# Designing a minibinder against a dynamin-type G domain

The target, a dynamin-type G domain-containing protein from *Polarella glacialis*: MTLHYIKDPRTIILAVLPANQDMSVSDSLQLARQVDPQGIRTIGVITKIDIMDAGTDAQRMLRGEDVPLRLGYVGVKMRSQQDIMDSKPVVDALKDERQYFESHRLYSKLPPGLVGTYVLIDKLTHVLFKHIRRFLPEIKKEINERRRSVQDRLEELGSRETRRLGDQKTRRLEKTRRLGD

The starting binder, 64 residues long: MRRVNFYIVAISGDDPDELAREILELLQSSPSLPGFGIDLVRFRRVDDNLFLVVIEFTFEVDDE

The predicted pose of the binder on its target:
Amino acid sequence: MTLHYIKDPRTIILAVLPANQDMSVSDSLQLARQVDPQGIRTIGVITKIDIMDAGTDAQRMLRGEDVPLRLGYVGVKMRSQQDIMDSKPVVDALKDERQYFESHRLYSKLPPGLVGTYVLIDKLTHVLFKHIRRFLPEIKKEINERRRSVQDRLEELGSRETRRLGDQKTRRLEKTRRLGD
Amino acid sequence: MRRVNFYIVAISGDDPDELAREILELLQSSPSLPGFGIDLVRFRRVDDNLFLVVIEFTFEVDDE
């Protein structure tokens, strides 16, 4: 049912998991790998980085050192439940996120491209365009074939419907004559 | 012109609704995606332990 969306090879998958979860037992990563075993359309998204236990961090997850993923991982700091209840604008939340990662003792030293919601959006946009370029020729081919087939069937059905309506009209007049006498 | 759909689907053990809404808002306002329809956050539940959220991208292609 809902699995049809992720089984489609054109779909980009965001496998989301919290930073405090053991990646080896992540249900989201397991499902993503089941439908994308080559990892060509799966991006990992690591959440709850800002609420990890003291003395722990997400550096190994972000670098893909525990569970490798071809398209990599991006860590994000989402609005808290309180922020949402306070109607904090997304723009302000992104400023707070940027400050969080840039001022963090460990995460500020990471290679670029591993943290931040804007980084995730840039990566998604890049992958989306790559997918469009990859699949567009097949999509145009399929549309043209379906358009031709539908046109042929409409012309065939139109001919049958015209003849059928004529036959039904004739039989209706004969039936009415019998009943209405 | 034909309408074509591509999808981004978030799979999460927690409800990913707020992540998906932030992503949607940022994609809709992105100057890198002009001419794309970016609509419909479809909320699907797979089971008690997993959620799927669907973002639909729509654009038109020439059928020439």
């Amino acid at each position: 049912m809902t699995l049809h969306y992720i089984k489609d090879p054109r779909t980009i998958i965001l496998a989301v998991l919290p930073a405090n979860q053991d990646m080896s037992v992540s249900d989201s990563l397991q499902l993503a790998r089941q439908v994308d075993p080559q990892g060509i359309r799966t991006i990992g998204v690591i959440t709850k980085i800002d609420i990890m236990d003291a003395g722990t961090d997400a550096q190994r997850m972000l670098r893909g050192e525990d569970v490798p993923l071809r398209l990599g991982y991006v860590g994000v700091k989402m609005r808290s439940q309180q922020d949402i209840m306070d109607s904090k604008p997304v723009v302000d939340a992104l400023k707070d996120e940027r400050q969080y990662f840039e001022s963090h003792r460990l995460y500020s030293k990471l290679p670029p491209g591993l943290v931040g919601t804007y980084v995730l959006i840039d990566k998604l946009t890049h992958v989306l365009f790559k997918h469009i370029r990859r699949f567009l020729p097949e999509i145009k081919k399929e549309i043209n074939e379906r358009r031709r087939s539908v046109q042929d069937r409409l012309e065939e059905l139109g001919s049958r419907e015209t003849r059928r309506l004529g036959d039904q009209k004739t039989r209706r007049l004969e039936k009415t004559r019998r009943l209405g006498d | 012109m034909r309408r074509v759909n591509f999808y981004i689907v978030a799979i999460s053990g927690d409800d990913p609704d707020e992540l998906a809404r932030e992503i949607l808002e940022l994609l809709q306002s992105s100057p890198s995606l002009p001419g794309f329809g970016i609509d419909l956050v479809r909320f699907r539940r797979v089971d008690d332990n997993l959620f799927l959220v669907v973002i639909e991208f729509t654009f038109e292609v020439d059928d020439e």

The binder's first strand pairs with the target strand running from I12 to V16. Its helix lies against target M78, V90 and I121, while other binder side chains reach the target's helical surface from L128 to I143. Every structure and binding effect here is inferred by computation, not observed. Each design applies its swaps to the working design, the best so far, and is compared with it.

## The first strand and its surroundings

Binder I11 touches target I6, I13, S28 and L31, and binder D14 forms a salt bridge with target K48. Do I11M and D14N leave binding unchanged?

Yes, the prediction is about the same, and the starting binder remains the working design. M11 keeps the backbone hydrogen bonds and trades target I13 for A32. Neutral N14 only grazes K48, suggesting that this salt bridge is dispensable.

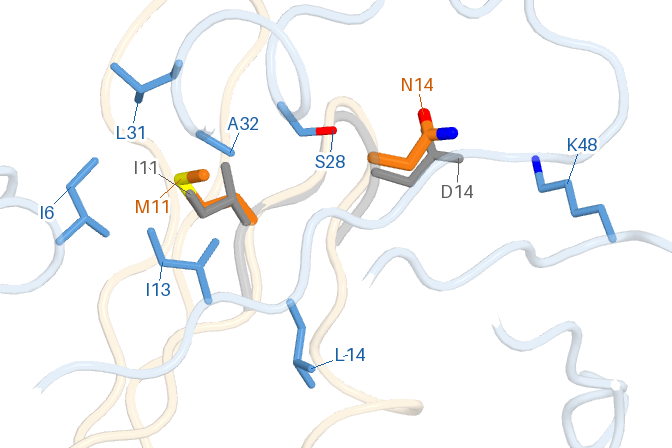
I11M and D14N near target I6, S28, L31 and K48, with old side chains gray, new ones orange and target residues blue. These views use one predicted model apiece and draw its polar contacts as dashes; the text goes by what most predictions agree on, which may be fewer bonds.

Binder R2 touches target I143, binder I23 meets target L120 and I121, and binder F36 rests on target L128, F129 and I132. Do R2E, I23W and F36D hurt binding?

Yes, predicted binding falls. E2 gains a salt bridge with target R147, but W23 moves to target L14 and L124, D36 has no stable partner, and the binder shifts. A carboxylate probably suits F36's greasy patch poorly, though the tryptophan's bulk may also matter.

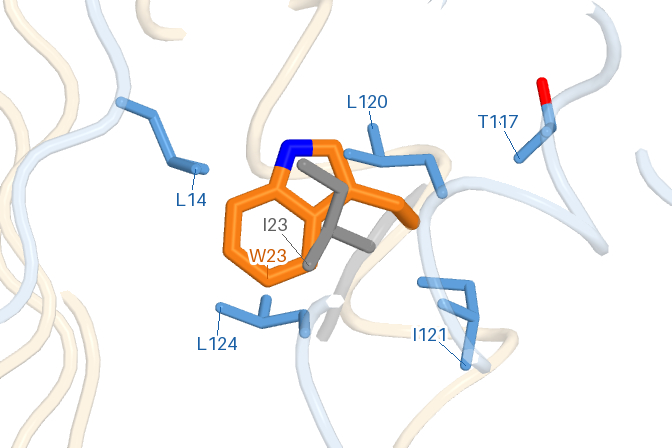
I23W beside target L14, L120, I121 and L124.

Binder V4 touches target I139, and binder Y7 lies on target Y5 and T11. What happens to binding with V4I and Y7I?

It is predicted to fall. Both isoleucines keep the old partners, while binder L50 and V61 lose target S28 and L136, respectively. The local contacts do not explain the decline.

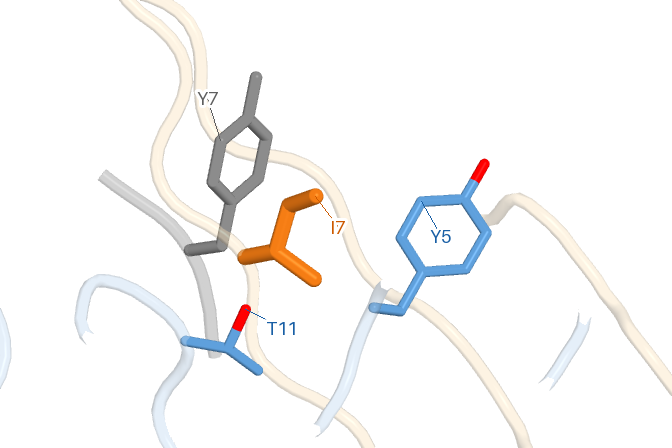
Y7I beside target Y5 and T11.

Binder F6 nestles among target R10, L128, H131, I132, F135 and I139. Next to it, Y7 hydrogen-bonds to the backbone of target I12, and farther off binder V61 touches target L136, K140 and I143. Do F6L, Y7G and V61S leave binding unchanged?

No, modelled binding drops sharply. L6 retains only target I132 and I139, G7 loses the backbone bond, S61 makes no lasting contact, and the pose changes. Each swap removes hydrophobic surface, and flexible glycine may also loosen the strand.

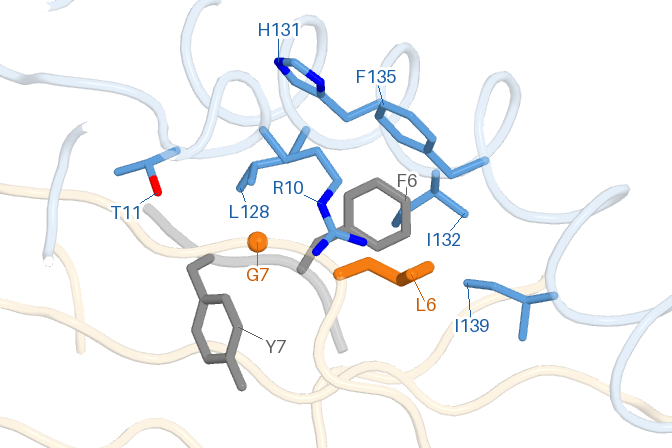
F6L and Y7G near target R10, T11, H131, I132 and F135.

Binder I8 contacts target I12, L14 and L124, on the same face of the strand as F6 in its pocket. Do F6K and I8A hurt binding?

Yes, the predicted loss is large. K6 finds no steady partner, A8 takes over Y7's bond to target I12, and Y7 moves toward F6's pocket. The strand appears to slip by one residue, plausibly because neither lysine nor alanine can anchor that face.

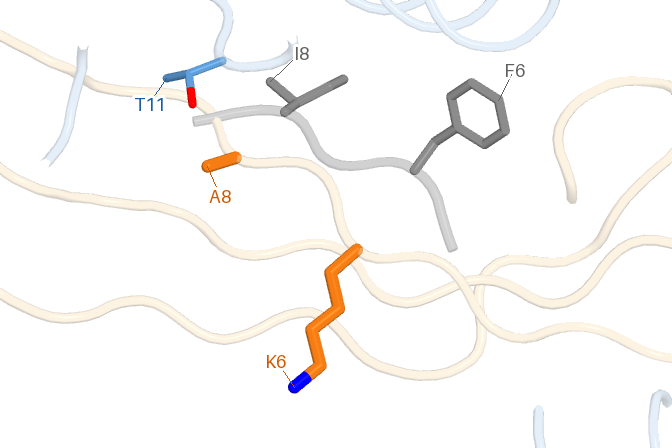
F6K and I8A near target T11, with the old binder superimposed.

## The helix and the strand beside it

Binder Y7 touches target Y5 and T11. On the binder's helix, I23 meets target L120 and I121, and E25 meets target V90. What happens with Y7I, I23M and E25W?

Computed binding falls steeply. W25 adds target V91 and L94, and M23 trades L120 for L14, but the binder shifts and I7 ends up at target L128 without its backbone bond. The extra helix contacts apparently cannot offset disturbed strand pairing.

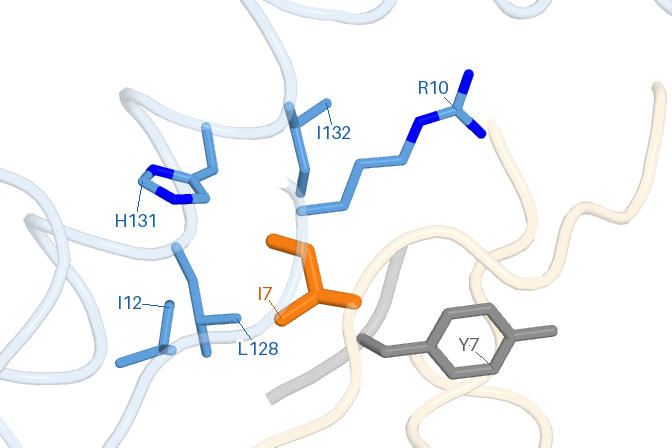
Y7I near target R10, I12 and L128, with the old binder superimposed.

Binder I8 sits against target I12, L14 and L124, binder L27 touches target I121, and binder R42 just brushes target Y5. Do I8D, L27N and R42L leave binding unchanged?

No, it is predicted to be much weaker. N27 and L42 have no stable contacts, and D8 moves to target T11, echoing the slip seen with A8. Burying a charge among leucines is costly, which may drive the rearrangement.

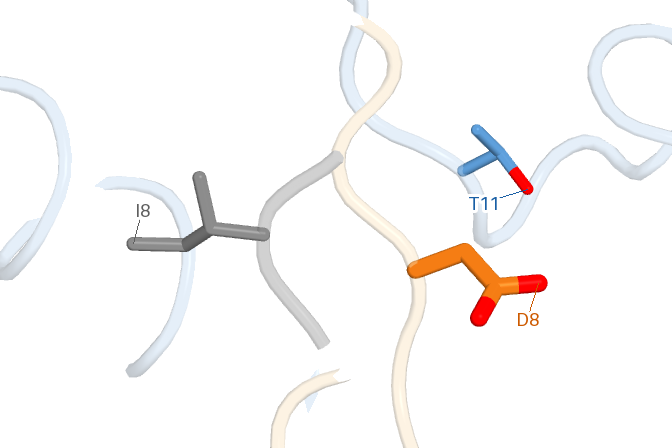
I8D near target T11, with the old binder superimposed.

Binder F6 fills the pocket around target I132, binder L19 touches target V16 and M78, and binder L33 meets target T125 and F129. Do F6L, L19F and L33I hurt binding?

Yes, the model gives weaker binding. F19 gains target L14, V45 and L120, but L6 holds only R10 and I132, and I33 loses F129. The losses along the target helix may outweigh the gain, or F19 may crowd its site.

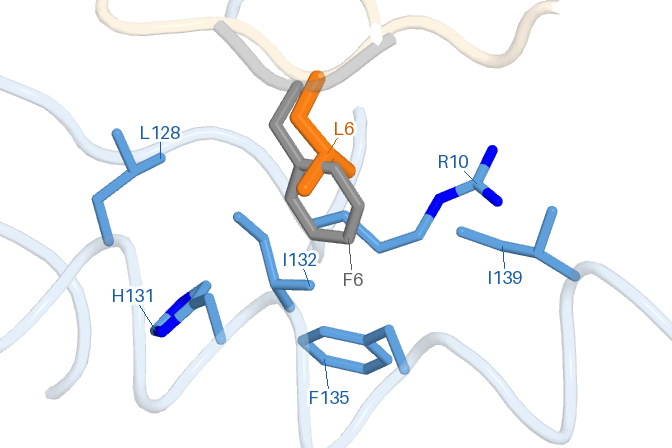
F6L among target R10, H131, I132, F135 and I139.

Binder A10 scarcely reaches target L14 and V16. Binder E22 touches target M78 and V90 and pairs with R79. What happens with A10R and E22D?

A large decline is predicted. R10 on the binder touches target V16, and the shorter D22 keeps its salt bridge but loses V90. The pose moves, breaking binder E18's bridge to target R79. Arginine's charge is probably unwelcome in such a nonpolar spot, though the swaps are not tested separately.

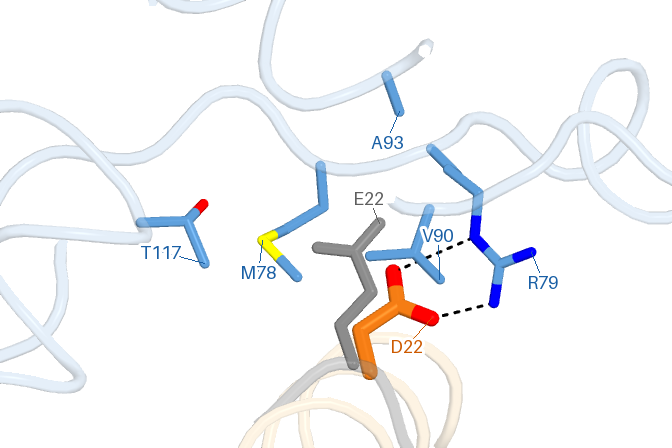
E22D beside target M78, R79 and V90.

## The ends of the strands and the helix face

Binder I11 touches target I6, I13, S28 and L31, and binder D63 pairs with target R147. Do I11V and D63E leave binding unchanged?

Yes, predicted binding hardly moves, so neither is carried forward. V11 gives up target I13 and L31 but keeps its backbone bonds to L14 and V16, which may matter more than its size. E63 exchanges the salt bridge for contact with target I143.

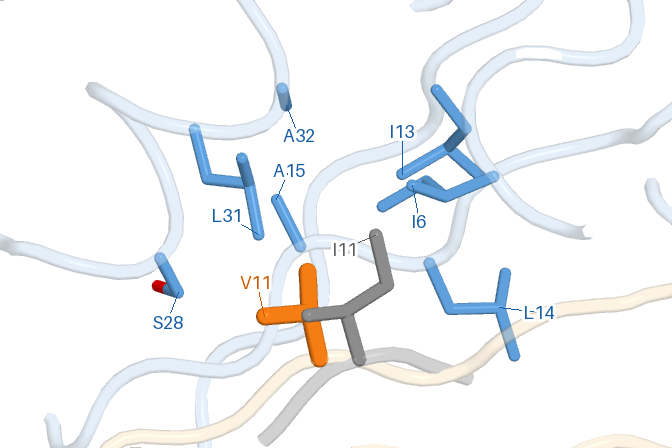
I11V near target I6, I13, S28 and L31.

Binder E18 pairs with target R79 and touches I84. Binder L26 meets target V90, L94 and I121, and binder L50 meets target D27, S28 and L31. Do E18R, L26N and L50F hurt binding?

Yes, severely, according to the model. R18 replaces the salt bridge with a hydrogen bond to R79's backbone, N26 keeps only I121, F50 loses S28, and the binder shifts. Charge reversal beside an arginine and a polar group in a hydrophobic patch are both plausible causes.

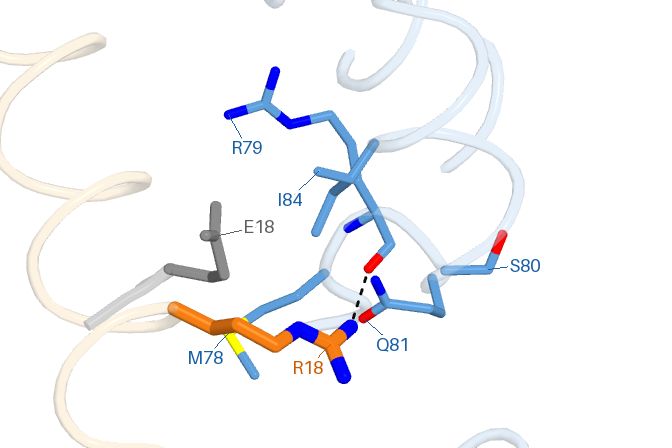
E18R near target M78, R79 and I84.

Binder I8 contacts target I12, L14 and L124, while binder F36 covers target L128, F129 and I132. What happens with I8W and F36W?

Binding is expected to weaken. W8 keeps only a backbone bond to target I12, W36 touches only I132, and the pose changes. These sites seem to need a close fit as well as hydrophobicity.

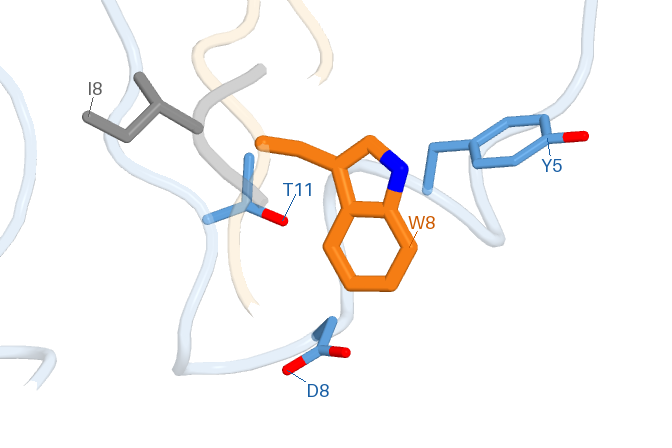
I8W near target Y5, D8 and T11, with the old binder superimposed.

Binder I11 reaches target I6, I13, S28 and L31, and binder E22 lies on target M78 and V90 while pairing with R79. Do I11V and E22I leave binding unchanged?

No, predicted binding rises, and this becomes the working design. V11 again sheds I13 and L31. I22 loses the salt bridge but keeps M78 and V90, which probably prefer a nonpolar neighbor. The earlier neutral result with V11 points toward E22I, without isolating it.

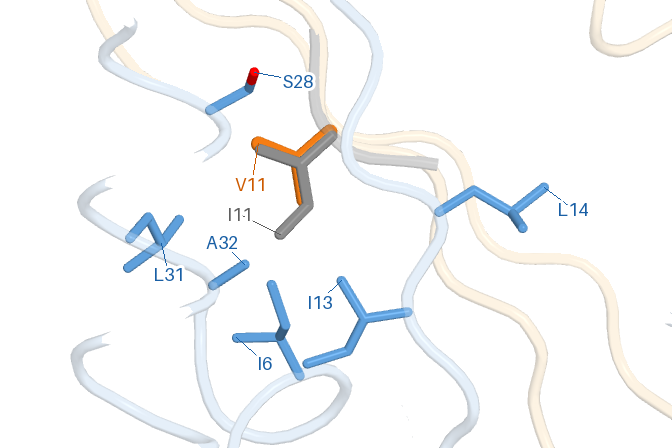
I11V near target I6, I13, L14, S28 and L31.

## Both faces of the paired strand

In this working design, binder Y7 touches target Y5 and T11, binder A10 touches target L14, and binder E18 contacts target M78 and pairs with R79. Do Y7W, A10L and E18D hurt binding?

No, they are predicted to help, and all are carried forward. W7 extends to target D8 and R10, L10 adds V16, and D18 keeps the salt bridge while trading M78 for I84. Fuller packing on both faces of the strand is a likely reason, though no swap can take sole credit.

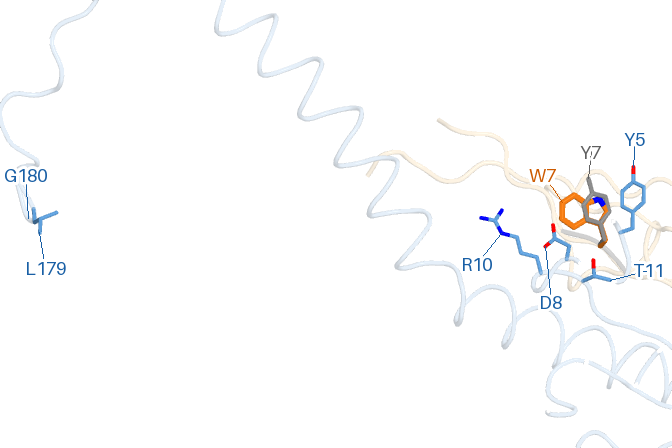
Y7W beside target Y5, D8, R10 and T11.

Binder F6 now touches target R10, H131, I132, F135 and I139, and binder D14 still pairs with target K48. What happens with F6M and D14H?

Predicted binding stays about level, and the working design stands. M6 keeps R10, H131 and I132, while H14 leaves K48 for target P18. A ring is apparently not essential at position 6 here, and flexible methionine may fit better than leucine did.

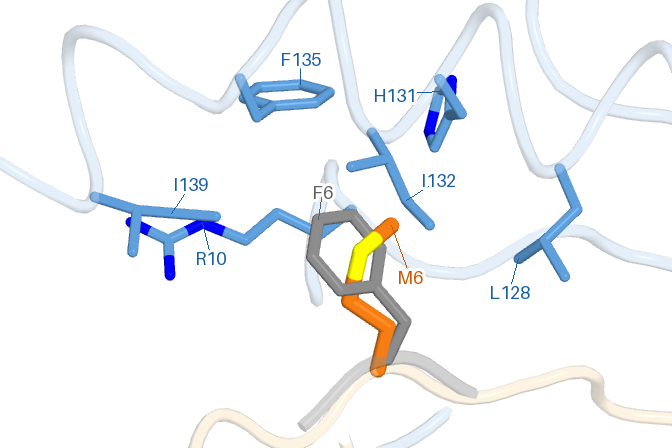
F6M among target R10, H131, I132, F135 and I139.

Binder W7 covers target Y5, D8, R10 and T11, and binder I8 points the other way, toward target L14 and L124. Do W7L and I8F leave binding unchanged?

No, computed binding is far weaker. L7 occupies I8's former site, and F8 turns toward target Y5, I6 and T11. The strand seems to slip again, in the opposite direction, perhaps because leucine fits that site better than phenylalanine.

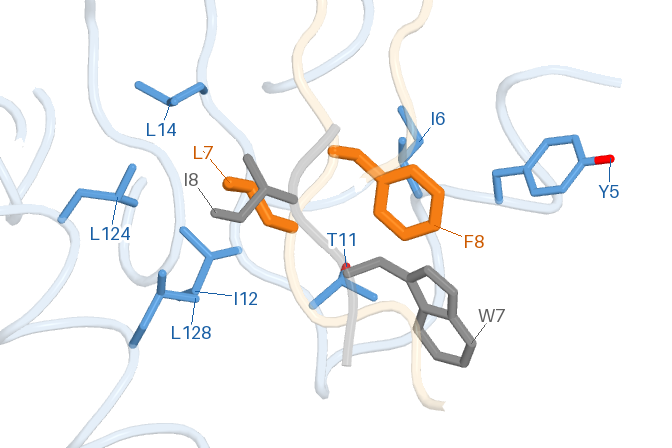
W7L and I8F near target Y5, I6, T11, L14 and L124.

## What this target wants

The best design overall combines Y7W, A10L, I11V, E18D and E22I: MRRVNFWIVLVSGDDPDDLARIILELLQSSPSLPGFGIDLVRFRRVDDNLFLVVIEFTFEVDDE

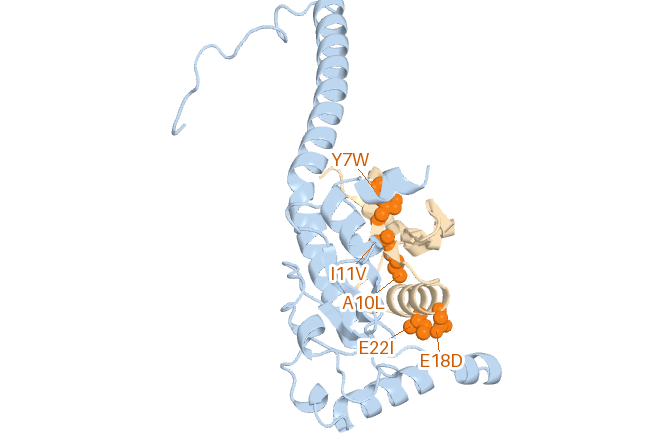
The final complex, with the target pale blue, the binder pale orange and side chains changed from the start shown as orange spheres.

The predictions favor a binder strand held in register with the target's, through backbone bonds from binder positions 7, 9 and 11. They prefer phenylalanine or methionine at 6, an aromatic at 7, isoleucine at 8 and a nonpolar residue such as leucine at 10. Position 11 tolerates several hydrophobic side chains.

On the binder's helix, they favor an acid at 18 facing target R79 and aliphatic residues at 22, 23, 26 and 27. In the following loop, binder L33 and F36 cover the patch around target F129. The salt bridges from binder 14 and 63 appear optional.

Designs fare worse in the model when they put charged or polar groups into these hydrophobic sites, enlarge or shrink position 8, or remove the ring at 7. Because the swaps come in groups, these preferences remain inferences.